Student: Which surface does this nanobody cover on its target, a YcgL domain-containing protein from Pseudomonadota?
Target: MLSFIYRCNLKPDMYIYLAEEDNFEPMPKEIFNSLGIVEFSMELEISKKTKLAREDASTVFNNLKEHGFHIQLPSNESLEEIMARIANKKNKASAK
Starting nanobody: DVQLVESGGGLVNPGGSLRLSCAASGRTFRDNAMGWFRQAPGKEREFVVAINPVGAIFDAVSLEGRFTISRDNAKNTVYLQINSLRPEDTAVYYCASMGASITSTNIIPEDVDYWGQGTLVTVSS

This is the structural model for those sequences.
Amino acid sequence: MLSFIYRCNLKPDMYIYLAEEDNFEPMPKEIFNSLGIVEFSMELEISKKTKLAREDASTVFNNLKEHGFHIQLPSNESLEEIMARIANKKNKASAK
Amino acid sequence: DVQLVESGGGLVNPGGSLRLSCAASGRTFRDNAMGWFRQAPGKEREFVVAINPVGAIFDAVSLEGRFTISRDNAKNTVYLQINSLRPEDTAVYYCASMGASITSTNIIPEDVDYWGQGTLVTVSS
Repeated sequence: MLSFIYRCNLKPDMYIYLAEEDNFEPMPKEIFNSLGIVEFSMELEISKKTKLAREDASTVFNNLKEHGFHIQLPSNESLEEIMARIANKKNKASAK
Repeated sequence: DVQLVESGGGLVNPGGSLRLSCAASGRTFRDNAMGWFRQAPGKEREFVVAINPVGAIFDAVSLEGRFTISRDNAKNTVYLQINSLRPEDTAVYYCASMGASITSTNIIPEDVDYWGQGTLVTVSS
């Protein structure tokens, strides 16, 4: 299936895959609102045979089919860690 | 402009392994597709493998998965691991920088924006 991939400006190496171009509606609002500016990166054909260095292609394909999106995280992070960092950044406006 | 410098070539025995490195200089390494081509004596330069910014990997089917590409964006470096080396793998190996929109295995030398100078791999017969 054709996917539409966007790069997040706040998190290097974080990508959002969409089943429909520019359609972020399937994403939980909490996650979407935390992304900042996203920029279109590429169209990519996704199948269960696609070779991805940092993702399992079957997982990406199933997420696109079932949910309309997939989040590719930096290799050393989990979704829980990303969400925790986002929550801390909102609470520590004077930090840094 | 991007400059690409390959290293790691040399003489190896059949069945051996070799890891090539390509150090890139320039501002947009992580935004580019990176890849490897090779040119055997008397032959045209041929596509080996590429990796795009999202991490999608495209390899030449004829090489049977013996060539593994990886990239390290923090070091601006791309690697080629060559396993189960055969005499027909003897060639000059070129690092290549291409546009971010590489999304298929139909990659030809005309798609390349910048070439390295090449590193020679010789597999003894």

Tutor: It covers several strands and neighbouring loops, mainly through CDR2. Numbering is sequential along each chain, without an antibody scheme. All structures and outcomes here come from computation, not experiment.

Student: Is the F58L variant predicted to bind more strongly than the starting design, or more weakly?

Tutor: Neither; predicted binding is about equal. Phe58 in CDR2 rests against target Leu44, while leucine finds no lasting partner. New binder contacts with target Met42 and Glu43 may compensate. The starting design remains the incumbent, our best so far.

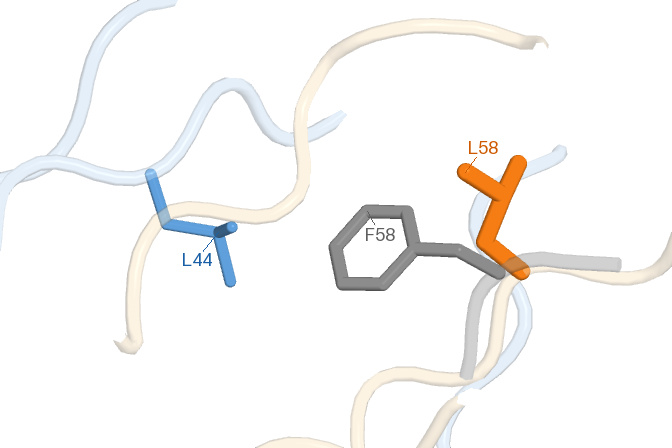
F58L beside target Leu44, with the old side chain gray, the new one orange and target residues blue. Throughout, dashed lines are the polar contacts of just the one model drawn; the text goes by what most predictions agree on, which may be fewer bonds.

Student: Is the R30G, T103L variant worth synthesizing for tighter binding?

Tutor: No, it is predicted to bind far worse. Arg30 in CDR1 forms a salt bridge with target Asp13, and Thr103 in CDR3 touches target Leu44. Glycine cannot keep that bridge, but the variant has no reliable placement, and neither substitution can be blamed alone.

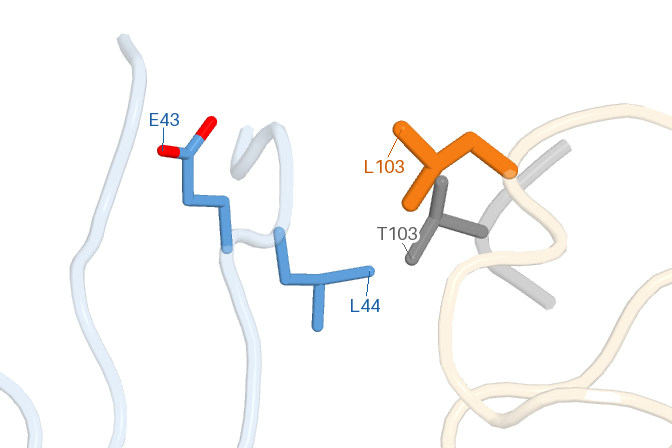
T103L beside target Glu43 and Leu44.

Student: Summarise the binding consequence of G55A.

Tutor: Reduced binding is predicted. In CDR2, alanine keeps glycine's backbone hydrogen bond to target Ala53 and adds contact with Ala53 and Arg54. However, binder Val54 loses target Tyr17 and binder Ala56 loses target Leu44, which may offset the gain.

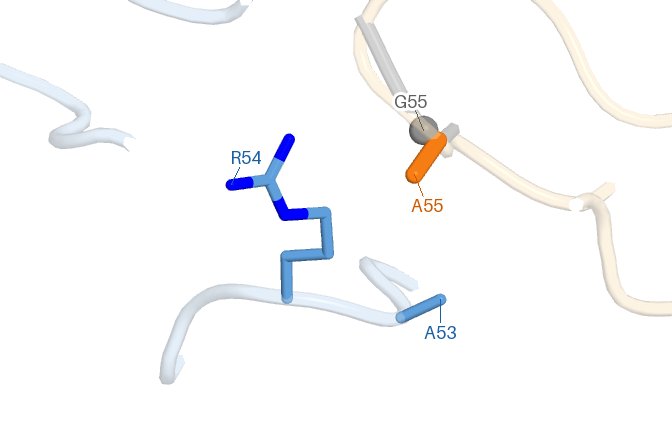
G55A beside target Ala53 and Arg54.

Student: Is the G55W, I108T variant a stronger or weaker binder?

Tutor: Stronger, by prediction, and it becomes the incumbent. Trp55 keeps the backbone bond and spreads across target Asp13, Ala53 and Arg54. The same neighbouring contacts disappear as with alanine, but the broad ring may repay that cost. Position 108 in CDR3 has no steady contact either way, though this pair alone cannot apportion credit.

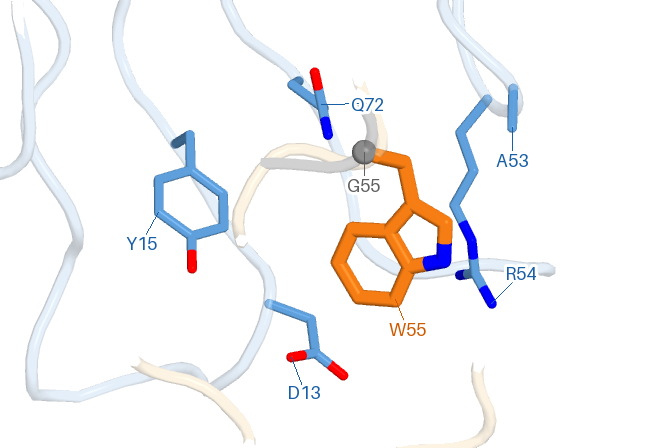
G55W among target Asp13, Tyr15, Ala53, Arg54 and Gln72.

Student: Would A56S be worth making?

Tutor: No, predicted binding is far worse, with no dependable docking. Ala56 in CDR2 only grazes target Leu44, Lys51 and Leu52. A hydroxyl may be poorly accommodated beside those leucines.

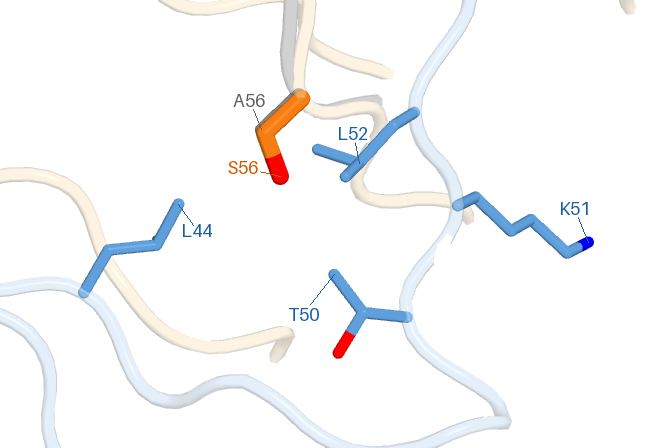
A56S near target Leu44, Thr50, Lys51 and Leu52.

Student: What does S101T do to binding?

Tutor: Predicted binding is essentially unaltered, so the incumbent stays. Neither serine nor threonine at this CDR3 position holds a steady target contact here.

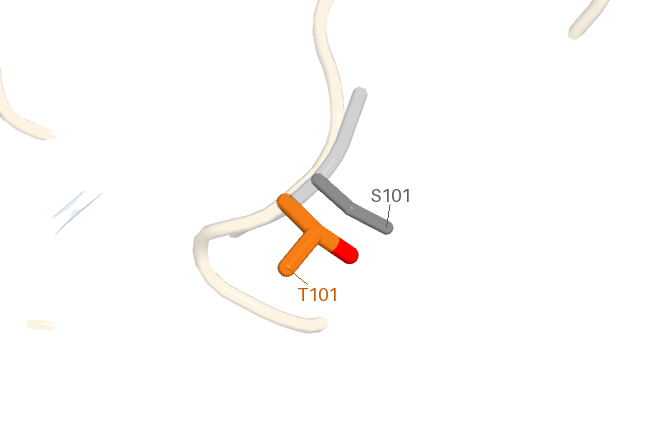
S101T, with no target residue close enough to draw.

Student: Does R30E strengthen or weaken binding?

Tutor: It greatly weakens predicted binding. The salt bridge to target Asp13 goes, and glutamate merely brushes target Tyr15. Binder Trp55 and framework Asn73 lose Asp13 too, suggesting that an acid facing an acid unsettles the whole patch.

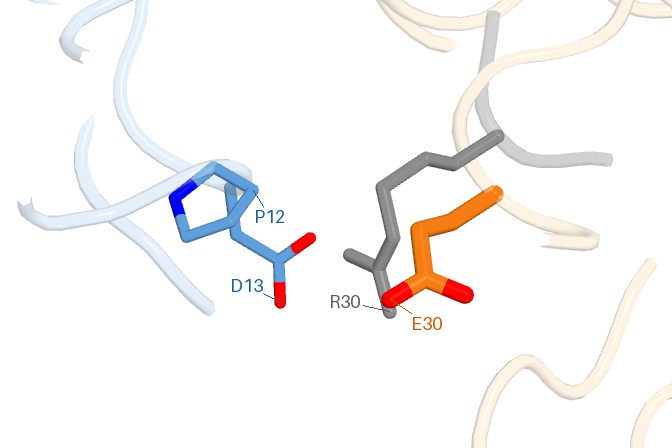
R30E near target Pro12 and Asp13.

Student: Does the V54Y, W55F variant merit synthesis?

Tutor: No, it is expected to bind far worse, and its position on the target is uncertain. Val54 in CDR2 nestles against target Ile5, Tyr15 and Met42, with a backbone hydrogen bond to Gln72. Tyrosine may be too bulky there, while phenylalanine offers less surface than Trp55; their effects cannot be separated.

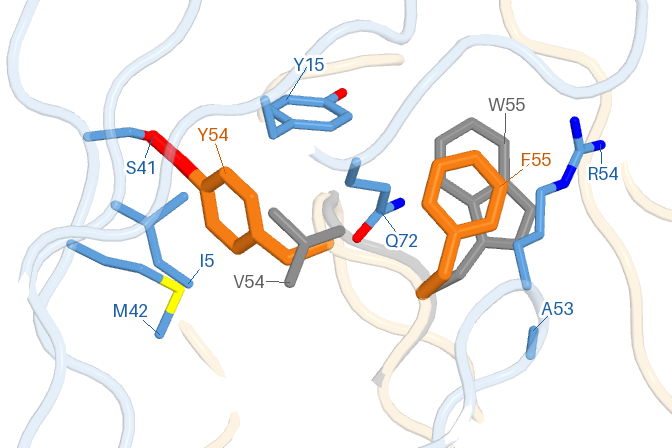
V54Y and W55F among target Ile5, Tyr15, Met42, Ala53, Arg54 and Gln72.

Student: How would you summarise D31K?

Tutor: Enhanced binding is predicted, making it the incumbent. Asp31 in CDR1 gives up a salt bridge with target Arg7, and lysine only skims target Arg7 and Glu39. Attraction to Glu39 may help, but such light contacts do not fully explain the gain.

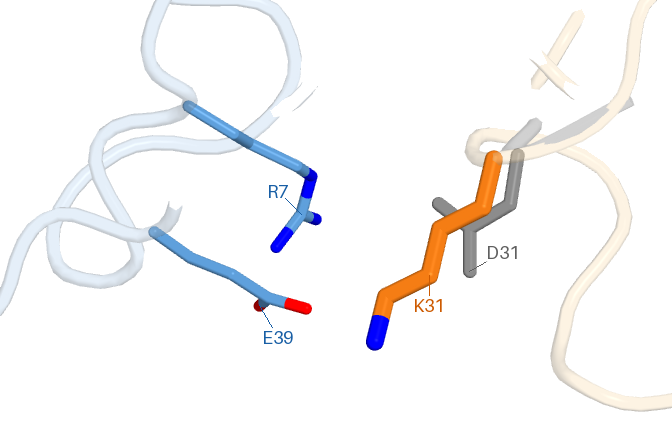
D31K near target Arg7 and Glu39.

Student: Which describes V54Q better, stronger or weaker?

Tutor: Much weaker in the prediction, with no trustworthy arrangement of the complex. Glutamine brings a longer, polar side chain to where valine meets target Ile5, Tyr15 and Met42, probably a poor match for that hydrophobic patch.

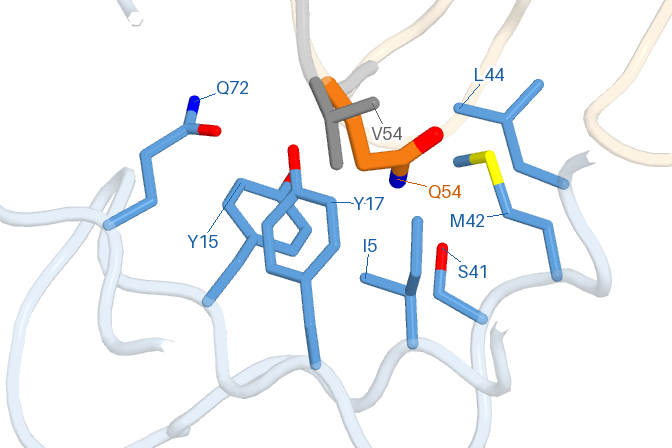
V54Q overlaid on the earlier design's pose, among target Ile5, Tyr15, Tyr17, Met42 and Gln72.

Student: Is D111N worth synthesizing?

Tutor: Yes, it is predicted to bind better and becomes the incumbent. This CDR3 position has no steady target contact before or after, so removing its charge presumably acts indirectly. Binder Pro53, Val54 and Ala56 gain contact with target Tyr15, Tyr17 and Leu44 respectively, while binder Asn52 and Thr103 loosen from target Met42 and Leu44.

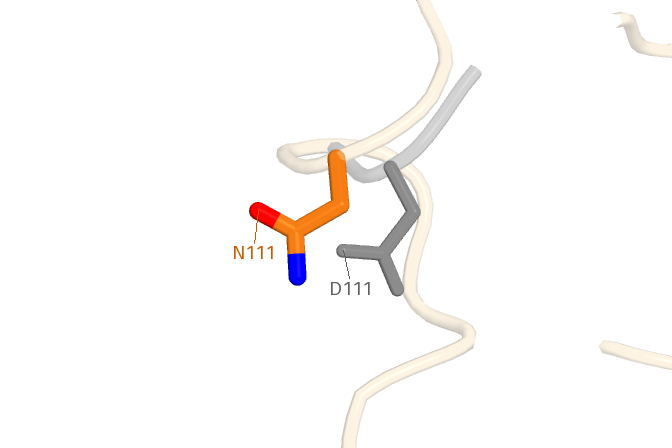
D111N, with no target residue near enough to draw.

Student: What is the consequence of N52Q?

Tutor: Sharply reduced predicted binding, and no credible placement. Asn52 in CDR2 has only marginal contact with target Met42 and Leu44, which does not explain such a loss. The extra methylene might disturb the loop's shape.

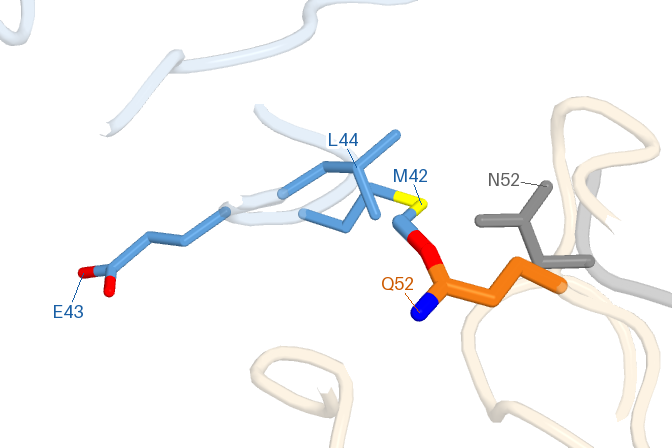
N52Q near target Met42, Glu43 and Leu44.

Student: Is the V54S, I57S variant stronger or weaker?

Tutor: Far weaker, as modelled, without a reliable bound structure. Serine offers little to replace Val54's hydrophobic contacts, which now include target Tyr17. Ile57 in CDR2 bonds backbone to backbone with target Lys51, which serine could in principle also do. Position 54 is the likelier cause, but is not isolated here.

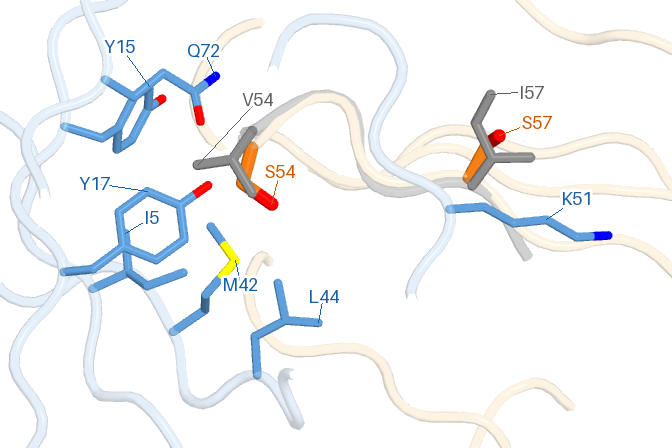
V54S and I57S overlaid on the earlier design's pose, near target Ile5, Tyr15, Tyr17, Met42 and Lys51.

Student: Should I make W55D for tighter binding?

Tutor: No, it is predicted to bind worse. Aspartate keeps the backbone bond to target Ala53 and gains a salt bridge with target Arg54. But the ring's contacts with target Asp13 and Ala53 vanish, as does binder Asn73's hydrogen bond to Asp13. The charge pair apparently cannot replace that coverage.

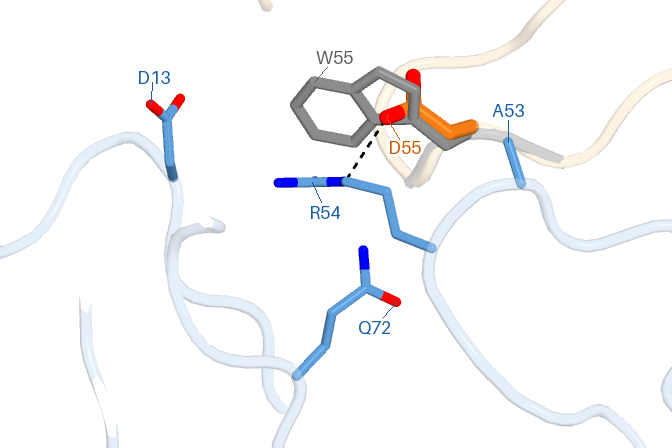
W55D among target Asp13, Ala53, Arg54 and Gln72.

Student: Summarise the effect of V54P.

Tutor: Greatly reduced binding is predicted, with the docking left unresolved. Proline is nonpolar, but it constrains the backbone and lacks an amide hydrogen. That could disrupt both valine's snug fit and its backbone bond to target Gln72.

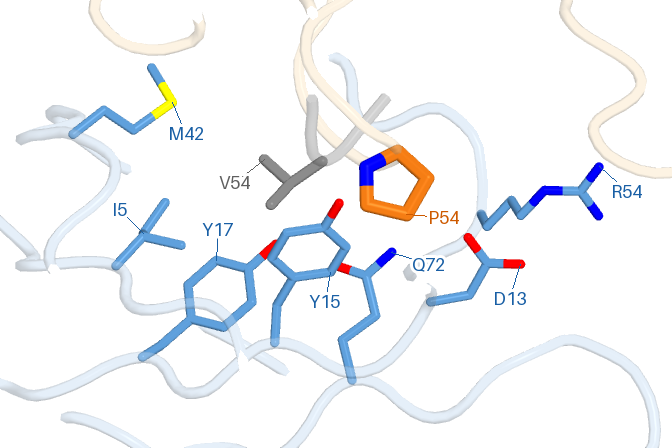
V54P among target Ile5, Tyr15, Tyr17, Met42 and Gln72.

Student: Is W55G a stronger binder or a weaker one?

Tutor: A weaker one, by prediction. Glycine retains the backbone bond to target Ala53 but loses the ring's contacts with Asp13, Ala53 and Arg54. Since binder Thr108 stays, this supports a contribution from tryptophan itself.

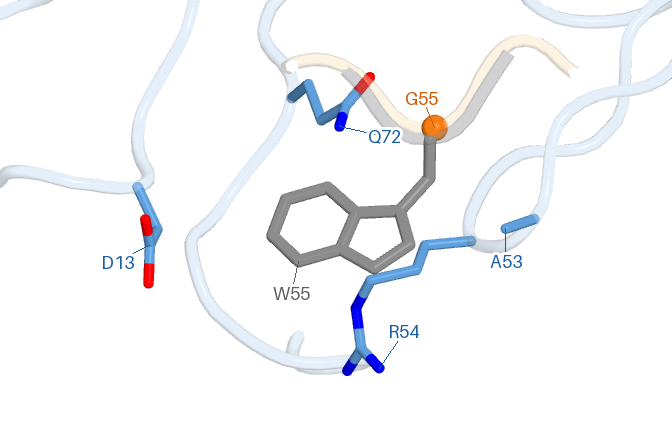
W55G near target Asp13, Ala53, Arg54 and Gln72.

Student: Is the P53L, S101R variant worth synthesizing?

Tutor: No, predicted binding is far worse. In CDR2, Leu53 keeps target Met42 but trades proline's packing against Tyr15 for a backbone hydrogen bond. Ser101, which in this incumbent bonds to target Glu43's backbone, becomes an arginine touching target Phe40 and Met42 and bonding to Ser41's backbone.

Meanwhile, binder Lys31 loses the incumbent's salt bridge to target Glu39, and binder Val54 and Ala100 lose target Tyr17 and Met42 respectively. Those losses may outweigh the additions, though neither substitution is isolated.

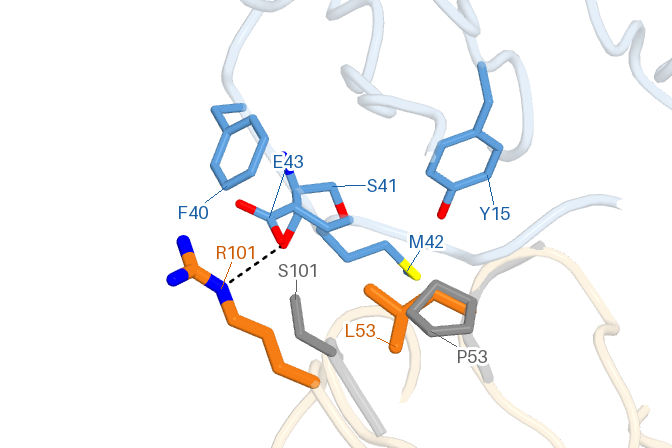
P53L and S101R near target Tyr15, Phe40, Ser41, Met42 and Glu43.

Student: Which design is best overall?

Tutor: The one carrying D31K, G55W, I108T and D111N. It is predicted to bind far better than the start, with a confidently modelled interface.
Final nanobody: DVQLVESGGGLVNPGGSLRLSCAASGRTFRKNAMGWFRQAPGKEREFVVAINPVWAIFDAVSLEGRFTISRDNAKNTVYLQINSLRPEDTAVYYCASMGASITSTNITPENVDYWGQGTLVTVSS

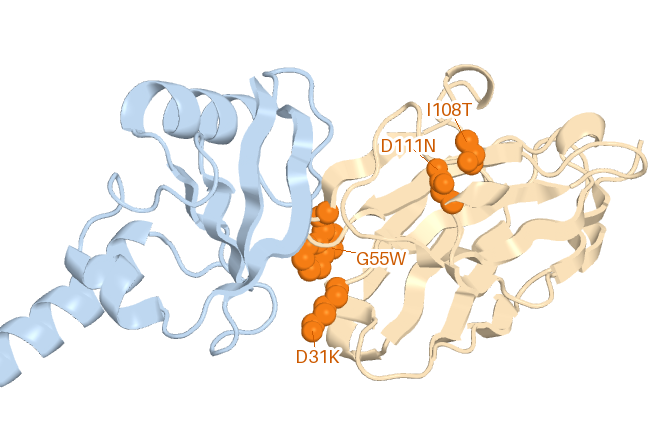
The final complex, with the target pale blue, the binder pale orange and side chains that differ from the start as orange spheres.

Student: What does this target want from a binder?

Tutor: The predictions favor a CDR2 centred on compact, hydrophobic Val54 against target Ile5, Tyr15, Tyr17 and Met42, with broad, aromatic Trp55 across target Asp13, Ala53 and Arg54. Binder Pro53 and small Ala56 flank them, and the backbones of binder residues 55 and 57 pair with target Ala53 and Lys51.

Around that core, they favor binder Arg30 facing target Asp13, lysine at 31 near target Glu39 despite neighbouring Arg7, and neutral asparagine at 111. Binder Asp59 also keeps its salt bridge with target Lys51. They disfavor an acid at 30, glutamine at 52, glutamine or proline at 54, small residues at 55 and serine at 56.